# Side-chain substitutions in a minibinder against a universal stress protein

The target is a universal stress protein: MGKRGSALHVVVGVDGSPSSHAALRWAVQYAELIGGDVVAVAAWELPWAYGWSAPAVDPTFDRTIAEQGLVNQVHEVLGESGAARVRKRLVKGNPVEVLLSEAEGAKALVVGSRGMGGFRRTLLGSVSQQCALHATCPVVIVRATVEVTDSGTQAE

The starting minibinder has 81 residues: LSPKQRRREEIFLEHARLLYELLKKEYGADEDGRREYVKAIKKYLEEYVNAEDGEPVWIFIDVPDPGGRRVEIINVLRAPR

Modelled complex:
Amino acid sequence: MGKRGSALHVVVGVDGSPSSHAALRWAVQYAELIGGDVVAVAAWELPWAYGWSAPAVDPTFDRTIAEQGLVNQVHEVLGESGAARVRKRLVKGNPVEVLLSEAEGAKALVVGSRGMGGFRRTLLGSVSQQCALHATCPVVIVRATVEVTDSGTQAE
Amino acid sequence: LSPKQRRREEIFLEHARLLYELLKKEYGADEDGRREYVKAIKKYLEEYVNAEDGEPVWIFIDVPDPGGRRVEIINVLRAPR
């Protein structure tokens, strides 16, 4: 009675950053083209051990708050109809280990490059770099480069 | 081409086609952008087909979009045995 479940799926890492939100949009479009499902994964860890997700946390932070945060992000990025098509998974653990484990058997692992808008196009965050080096499926790293407009900056 | 190289070529071209469709859909692309993309993938196709077994091949696609921004999509594909 096995279902098609997650036989064909794309895993995307979501950590609240703009690049991870771009990765989420890319993952949805890719899954549509291949007729597969999207699994949005967020890693959850004790506050002092975060690797790539939100920094400072409230001492009362718990799994429920983190789970709602994931749900809210997916809704904000994709809207209600888009979000309904995405499976959300909050998994306890180190972000790299979580993403690599969730991506086993996936068609692709999609991650954002870095959340700070990237000062250089080659600067990757530790999570995306480690995923690219160790994943057993294709890894897609999504980012928008910062526009190069020194003369157009707010500074002068 | 060897059977291994032909299988790698097929894998790469399918991925490249899907990636282009997404870039076009999400960020727009004109004929110049398409031409640049084709030139870029030809370089990576040769690298991927001839890679060592299991070698990660880093594919950097840098595409201009409306408003002067640039979009970078980095794909890492491992060459199958």

The site has two main parts. A target helix presents Trp26, Gln29, Tyr30 and Leu33 to the binder's first helix, while the target strand around Val139 to Arg143 pairs with the binder's second strand through backbone hydrogen bonds.

All structures and outcomes here are computed, so statements about binding describe predicted interface quality, untested by experiment. Each mutant is built from and compared with the incumbent, the best design so far. Residues belong to the binder unless marked as the target's.

## Glu26Gln and Val76Phe

Problem: What follows from Glu26Gln in the first helix plus Val76Phe in the second strand?

Solution: The calculation strongly disfavors the pair. Glu26 hydrogen-bonds to target Gln29, while Val76 meets target Ala132 and pairs with target Val139. The mutant cannot be placed reliably, so its contacts offer no explanation.

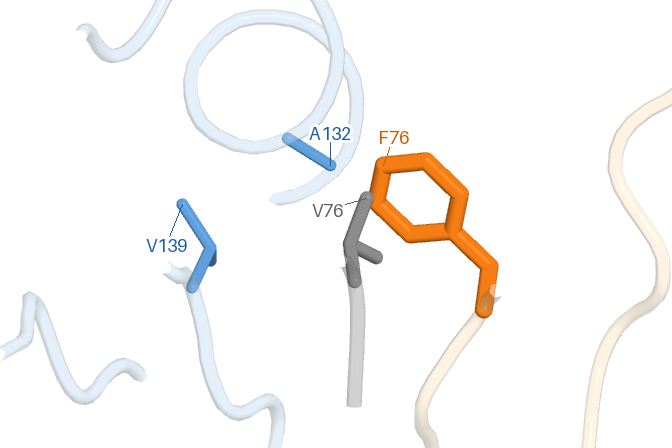
Val76Phe beside target Ala132 and Val139, with the old side chain gray, the new one orange and target residues blue. In every panel, a dashed line is a polar contact in that particular model; only those that persist from model to model count as bonds in the text.

## Arg70Lys and Asn75Arg

Problem: How does the second strand respond to Arg70Lys with Asn75Arg?

Solution: A much weaker binder is expected. In the incumbent, the Arg70 backbone bonds to target Thr145, and Asn75 grazes target Val139 and Val140. A long, charged arginine may suit those valines poorly, but the mutant's position is too uncertain to tell.

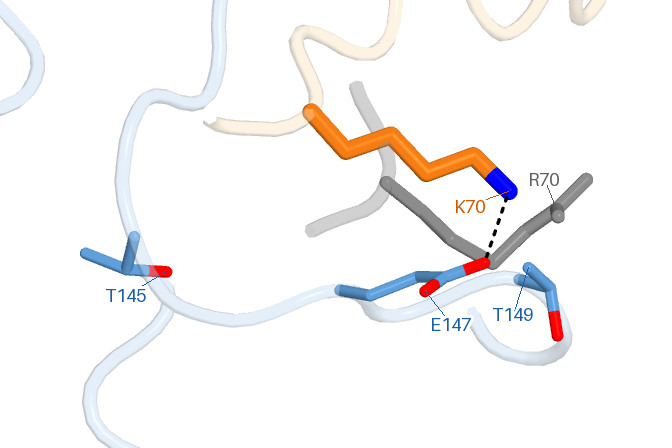
Arg70Lys with target Thr145, Glu147 and Thr149.

## Leu77Lys

Problem: What does Leu77Lys do in the same strand?

Solution: It is predicted to diminish binding sharply. Leu77 rests against target Pro138, whereas the mutant finds no dependable binding arrangement. The nonpolar proline ring probably prefers a hydrocarbon neighbor to a charged one.

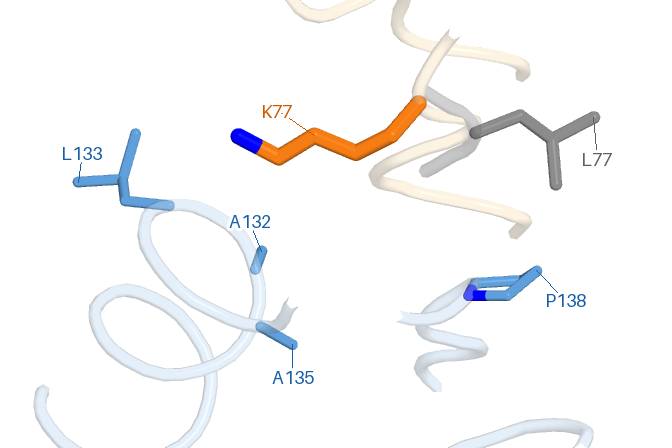
Leu77Lys overlaid on the incumbent's pose, with target Ala132, Leu133, Ala135 and Pro138.

## Leu22Val

Problem: What happens when Leu22Val shortens a side chain in the first helix?

Solution: The calculation strongly favors it, and this mutant becomes the incumbent. Valine keeps leucine's contacts with target Trp26, Gln29 and Tyr30 but releases target Leu33. Glu26 gains packing and a salt bridge with target Arg25, although Arg70 loses its backbone-to-backbone bond with target Thr145. The smaller side chain may let the helices settle together more comfortably.

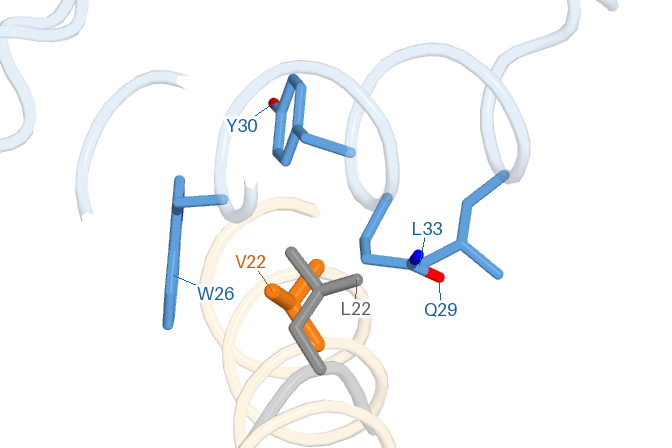
Leu22Val among target Trp26, Gln29, Tyr30 and Leu33.

## Leu18Met and Arg70Leu

Problem: How does Leu18Met in the helix fare alongside Arg70Leu in the second strand?

Solution: By the model, this mutant is far less likely to bind. Leu18 lies against target Tyr30 and Ile34, and the Arg70 backbone still has a hydrogen bond to target Thr145. No trustworthy complex emerges for the mutant, leaving the cause open.

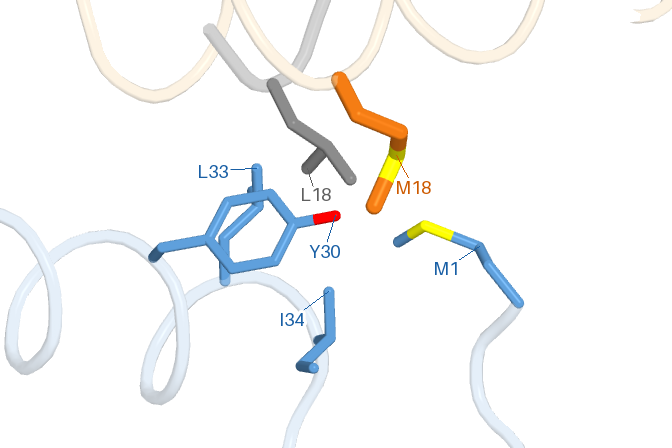
Leu18Met with target Tyr30, Leu33 and Ile34.

## Glu21Trp and Ile73Leu

Problem: What comes of pairing Glu21Trp in the helix with Ile73Leu in the second strand?

Solution: The pair is heavily disfavored by the calculation. Trp21 meets target Leu33 as glutamate does. Leu73 keeps isoleucine's partners, target Trp26 and Val142, and adds target Val140. These contacts do not explain the decline.

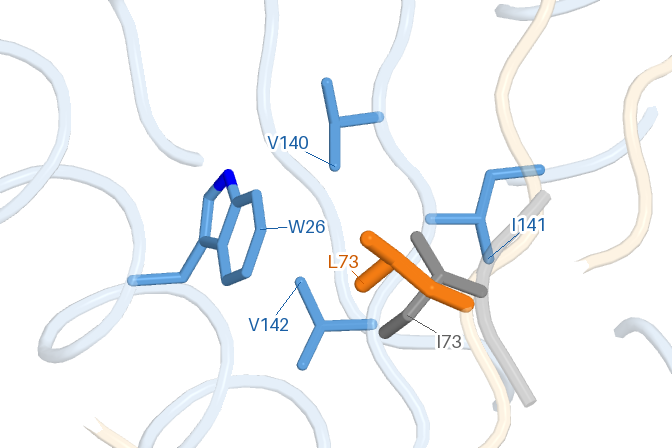
Ile73Leu with target Trp26, Val140, Ile141 and Val142.

## Glu72Arg and Ile74Lys

Problem: What if Glu72Arg and Ile74Lys put positive charges in the middle of the second strand?

Solution: They are predicted to diminish binding greatly. The salt bridge from Glu72 to target Arg143 gives way to neighboring like charges. Lys74 keeps the backbone bond to target Ile141 but loses isoleucine's packing against target Leu124 and Ile141. Among other shifts, Glu26 loses its salt bridge to target Arg25. Repulsion and lost nonpolar contact could both contribute.

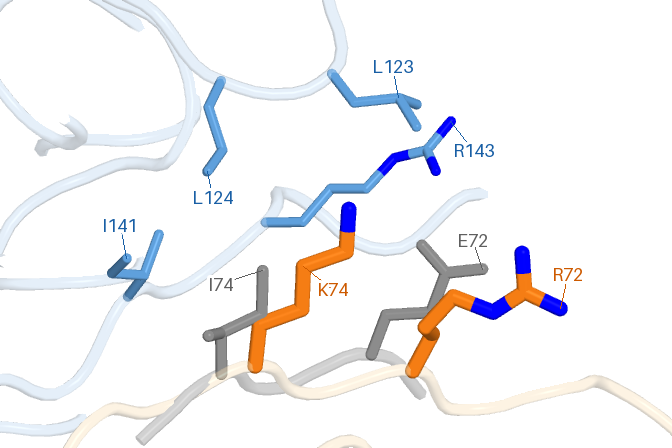
Glu72Arg and Ile74Lys with target Leu123, Leu124, Ile141 and Arg143.

## Arg70Val and Ile74Arg

Problem: What is the effect of moving a charge along the strand with Arg70Val and Ile74Arg?

Solution: The mutant is expected to be a far weaker binder. Position 70 trades its hydrogen bond to target Thr145 for contact with target Val148. Arg74 stays backbone-paired, but its side chain meets target Leu123 instead of target Leu124 and Ile141. As with lysine, a charge seems ill suited to this hydrophobic patch, though neither is tested alone.

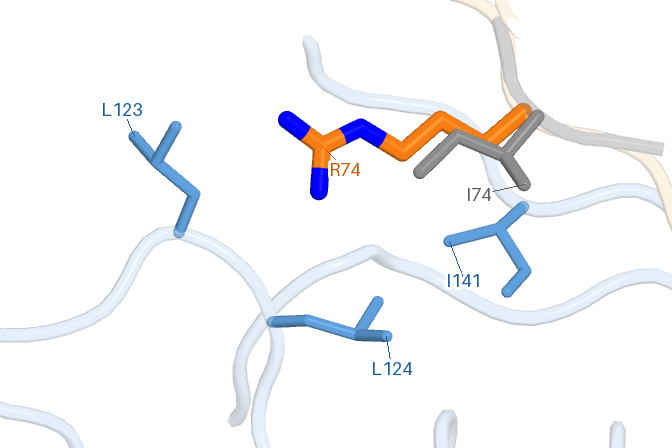
Ile74Arg with target Leu123, Leu124 and Ile141.

## Arg78Leu

Problem: How does Arg78Leu, late in the second strand, compare with the incumbent?

Solution: Binding becomes much less likely, by the model. Arg78 hydrogen-bonds to the backbone of target Leu133 and Ala135, at the end of a helix. Leucine's side chain cannot donate such bonds, and its new contact with target Thr136 apparently fails to compensate.

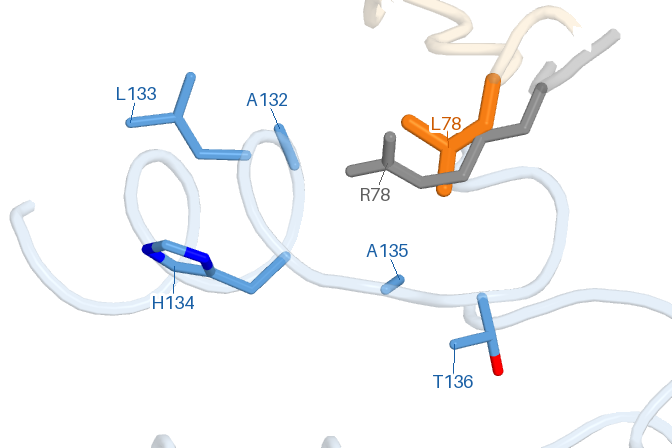
Arg78Leu with target Leu133, Ala135 and Thr136.

## Val71Leu and Arg78Thr

Problem: What do Val71Leu and Arg78Thr do together in that strand?

Solution: The calculation disfavors them by a wide margin. Position 71 goes from no steady partner to brushing target Ala144. Thr78 only skims target Ala135 and, though polar, is probably too short to replace arginine's hydrogen bonds. Elsewhere, Glu14 gains a salt bridge to target Lys107 while Glu26 loses its own to target Arg25.

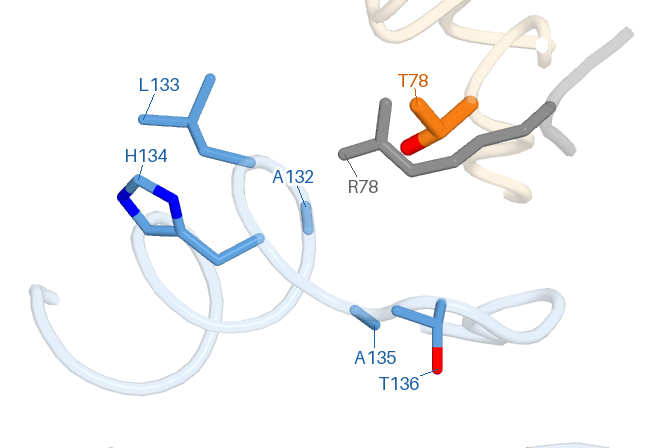
Arg78Thr with target Leu133, Ala135 and Thr136.

## Val76Phe

Problem: How does Val76Phe fare alone, now that Val22 is in place?

Solution: It is predicted to diminish binding substantially. Phenylalanine retains valine's contact with target Ala132 and backbone bond to target Val139, and adds packing against target Val139 and Ile141. Meanwhile, Glu26 loses its packing against target Arg25. The ring may be too bulky here, though the contacts alone do not establish that.

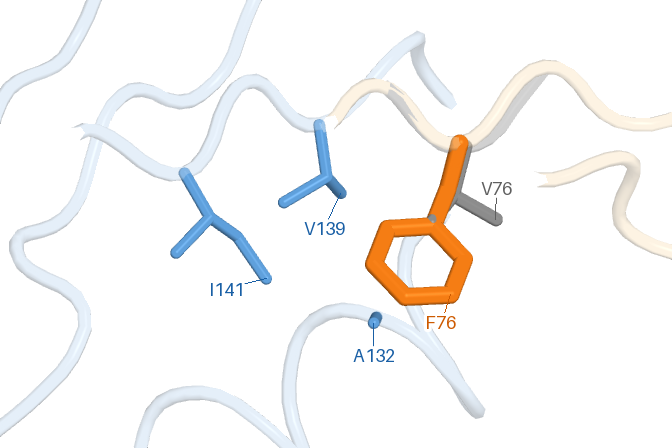
Val76Phe with target Ala132, Val139 and Ile141.

## Leu18Phe

Problem: What does an aromatic ring in the helix, Leu18Phe, change?

Solution: The expected result is a much weaker binder. Both side chains sit against target Tyr30 and Ile34, and the only contact lost is the packing of Glu26 against target Arg25. That hardly accounts for so large an effect, but leucine's shape may fit better than a flat ring.

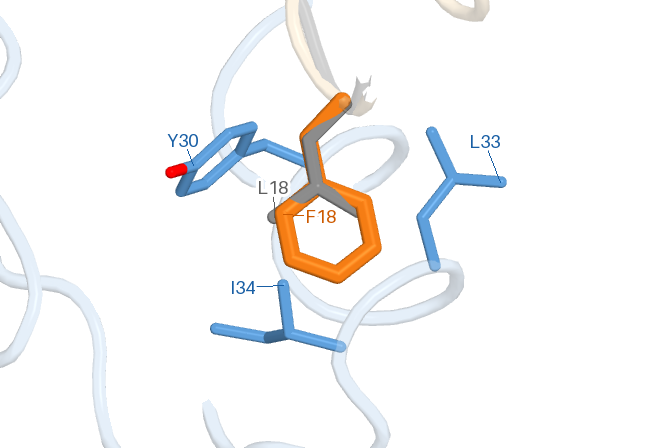
Leu18Phe with target Tyr30, Leu33 and Ile34.

## Lys25Arg and Asp65Leu

Problem: What results from Lys25Arg in the helix with Asp65Leu in the first strand?

Solution: The pair is predicted to boost binding, and both substitutions join Val22 in the incumbent. Position 25 shifts from target Gln29 to target Leu33. Leu65 lightly meets target Thr145, where aspartate has no steady partner. Better helix packing or the removal of a charge could help, but the two cannot be separated.

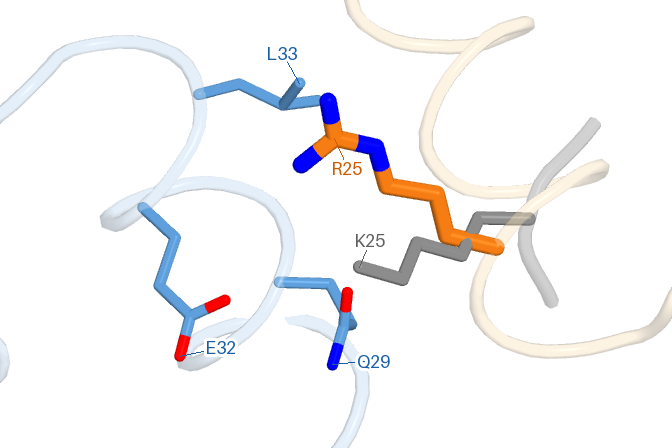
Lys25Arg with target Gln29, Glu32 and Leu33.

## Arg25Phe and Gly68Val

Problem: Where do Arg25Phe in the helix and Gly68Val in the second strand leave the design?

Solution: It is far less likely to bind, by the model. Phe25 gives up arginine's contact with target Leu33 and only brushes target Gln29. Gly68 pairs with the backbone of target Val148, whereas Val68 merely grazes target Glu147. That pairing may need glycine's flexibility, though either substitution could be responsible.

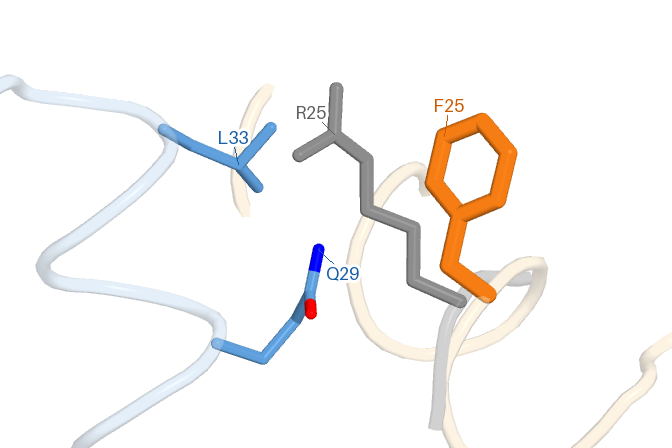
Arg25Phe with target Gln29 and Leu33.

## Ile73Val

Problem: What happens when Ile73Val trims one carbon from a second-strand side chain?

Solution: Predicted binding is about the same, and the incumbent keeps Ile73. Valine holds on to target Trp26 but no longer reaches target Val142, suggesting that the latter contact is dispensable.

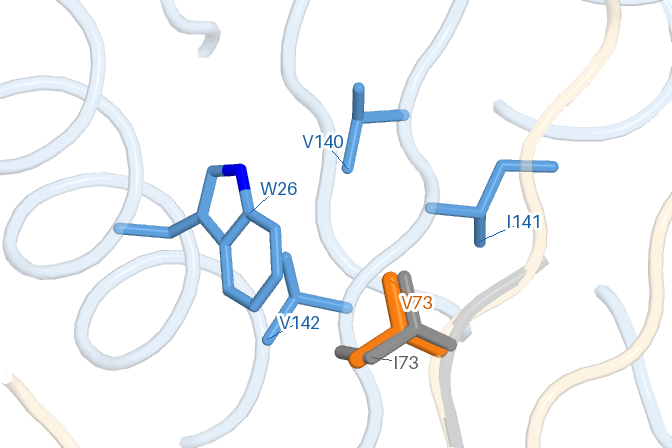
Ile73Val with target Trp26, Val140, Ile141 and Val142.

## Val76Met and Arg78Trp

Problem: How does the second strand take Val76Met with Arg78Trp?

Solution: This mutant is strongly disfavored by the calculation. Met76 keeps valine's contacts and adds packing against target Val139. Trp78 bonds to the backbone of target Ala135 but lacks arginine's bond to target Leu133. Extra bulk at 76 and reduced hydrogen bonding at 78 are both plausible causes, consistent with the single substitutions there.

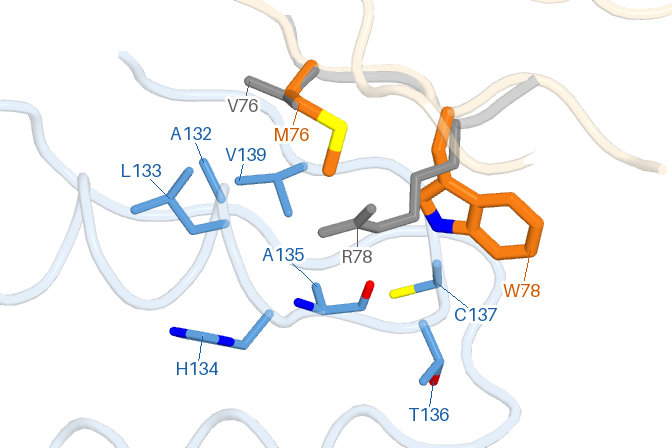
Val76Met and Arg78Trp with target Ala132, Leu133, Ala135 and Val139.

## Leu19Tyr and Asn75Ala

Problem: What follows from Leu19Tyr in the helix and Asn75Ala in the second strand?

Solution: A stronger binder is expected, and both substitutions enter the incumbent. Leu19 contacts only target Trp26, while tyrosine also reaches target Tyr30 and Val140, spanning the helix and strand of the site. Ala75 skims target Val139 and Val140 as asparagine does, and His15 gains contact with target Pro138. Tyrosine's reach is a plausible explanation, but alanine may contribute too.

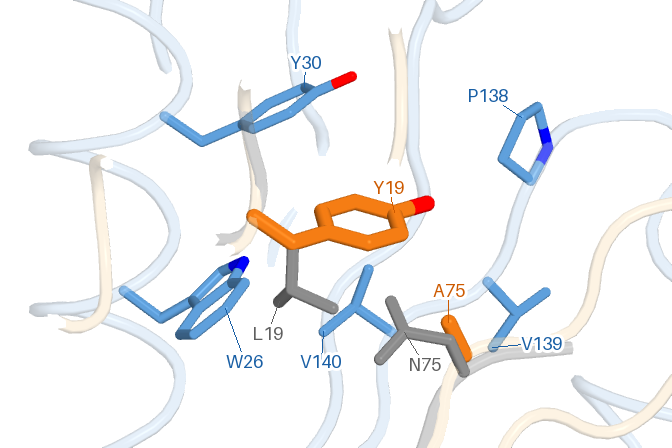
Leu19Tyr and Asn75Ala with target Trp26, Tyr30, Pro138, Val139 and Val140.

## Val71Met

Problem: What does lengthening a second-strand side chain with Val71Met do?

Solution: The calculation shows no clear preference, so Val71 stays. A glancing contact with target Thr145 gives way to similarly light ones with target Val142 and Arg143, as might be expected at the rim of an interface.

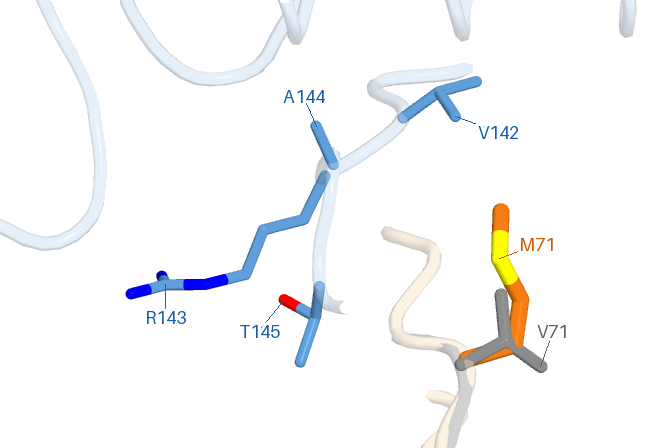
Val71Met with target Val142, Arg143, Ala144 and Thr145.

## What this target wants from a binder

The best design overall carries Leu19Tyr, Leu22Val, Lys25Arg, Asp65Leu and Asn75Ala. Its interface is confidently modelled, and it is predicted to be a far stronger binder than the start.

Its sequence is: LSPKQRRREEIFLEHARLYYEVLKREYGADEDGRREYVKAIKKYLEEYVNAEDGEPVWIFIDVPLPGGRRVEIIAVLRAPR

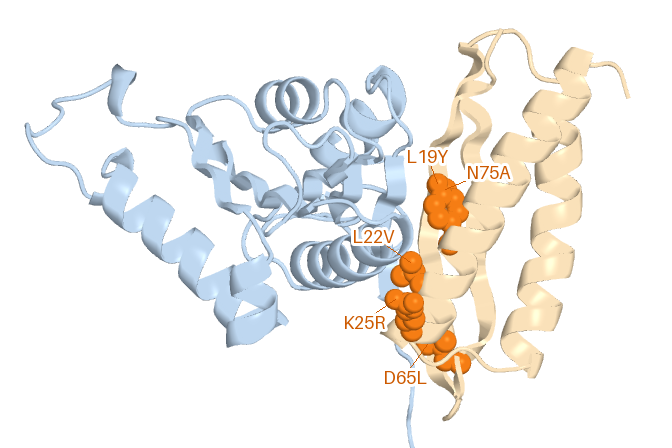
The final complex, with the target pale blue, the binder pale orange and side chains that differ from the start as orange spheres.

Along the binder's helix, the predictions favor carefully sized side chains against target Trp26, Tyr30 and their neighbors: a small valine at 22, and leucine over phenylalanine at 18. Tyr19 with Ala75, and Arg25 with Leu65, are favored as pairs. Glu26 supplies a negative charge opposite target Arg25.

Along the paired strand, they favor acidic Glu72 opposite target Arg143, isoleucine or valine at 73 against target Trp26, and nonpolar Ile74 against target Leu124 and Ile141. Compact Val76, hydrophobic Leu77 beside target Pro138, and Arg78 donating hydrogen bonds to the target backbone complete the pattern.

The single substitutions argue against phenylalanine at 18 or 76, lysine at 77 and leucine at 78. Paired ones also suggest avoiding positive charge at 72 and 74. Overall, the predictions appear to favor matching shape, charge and hydrogen bonding over simply adding contacts.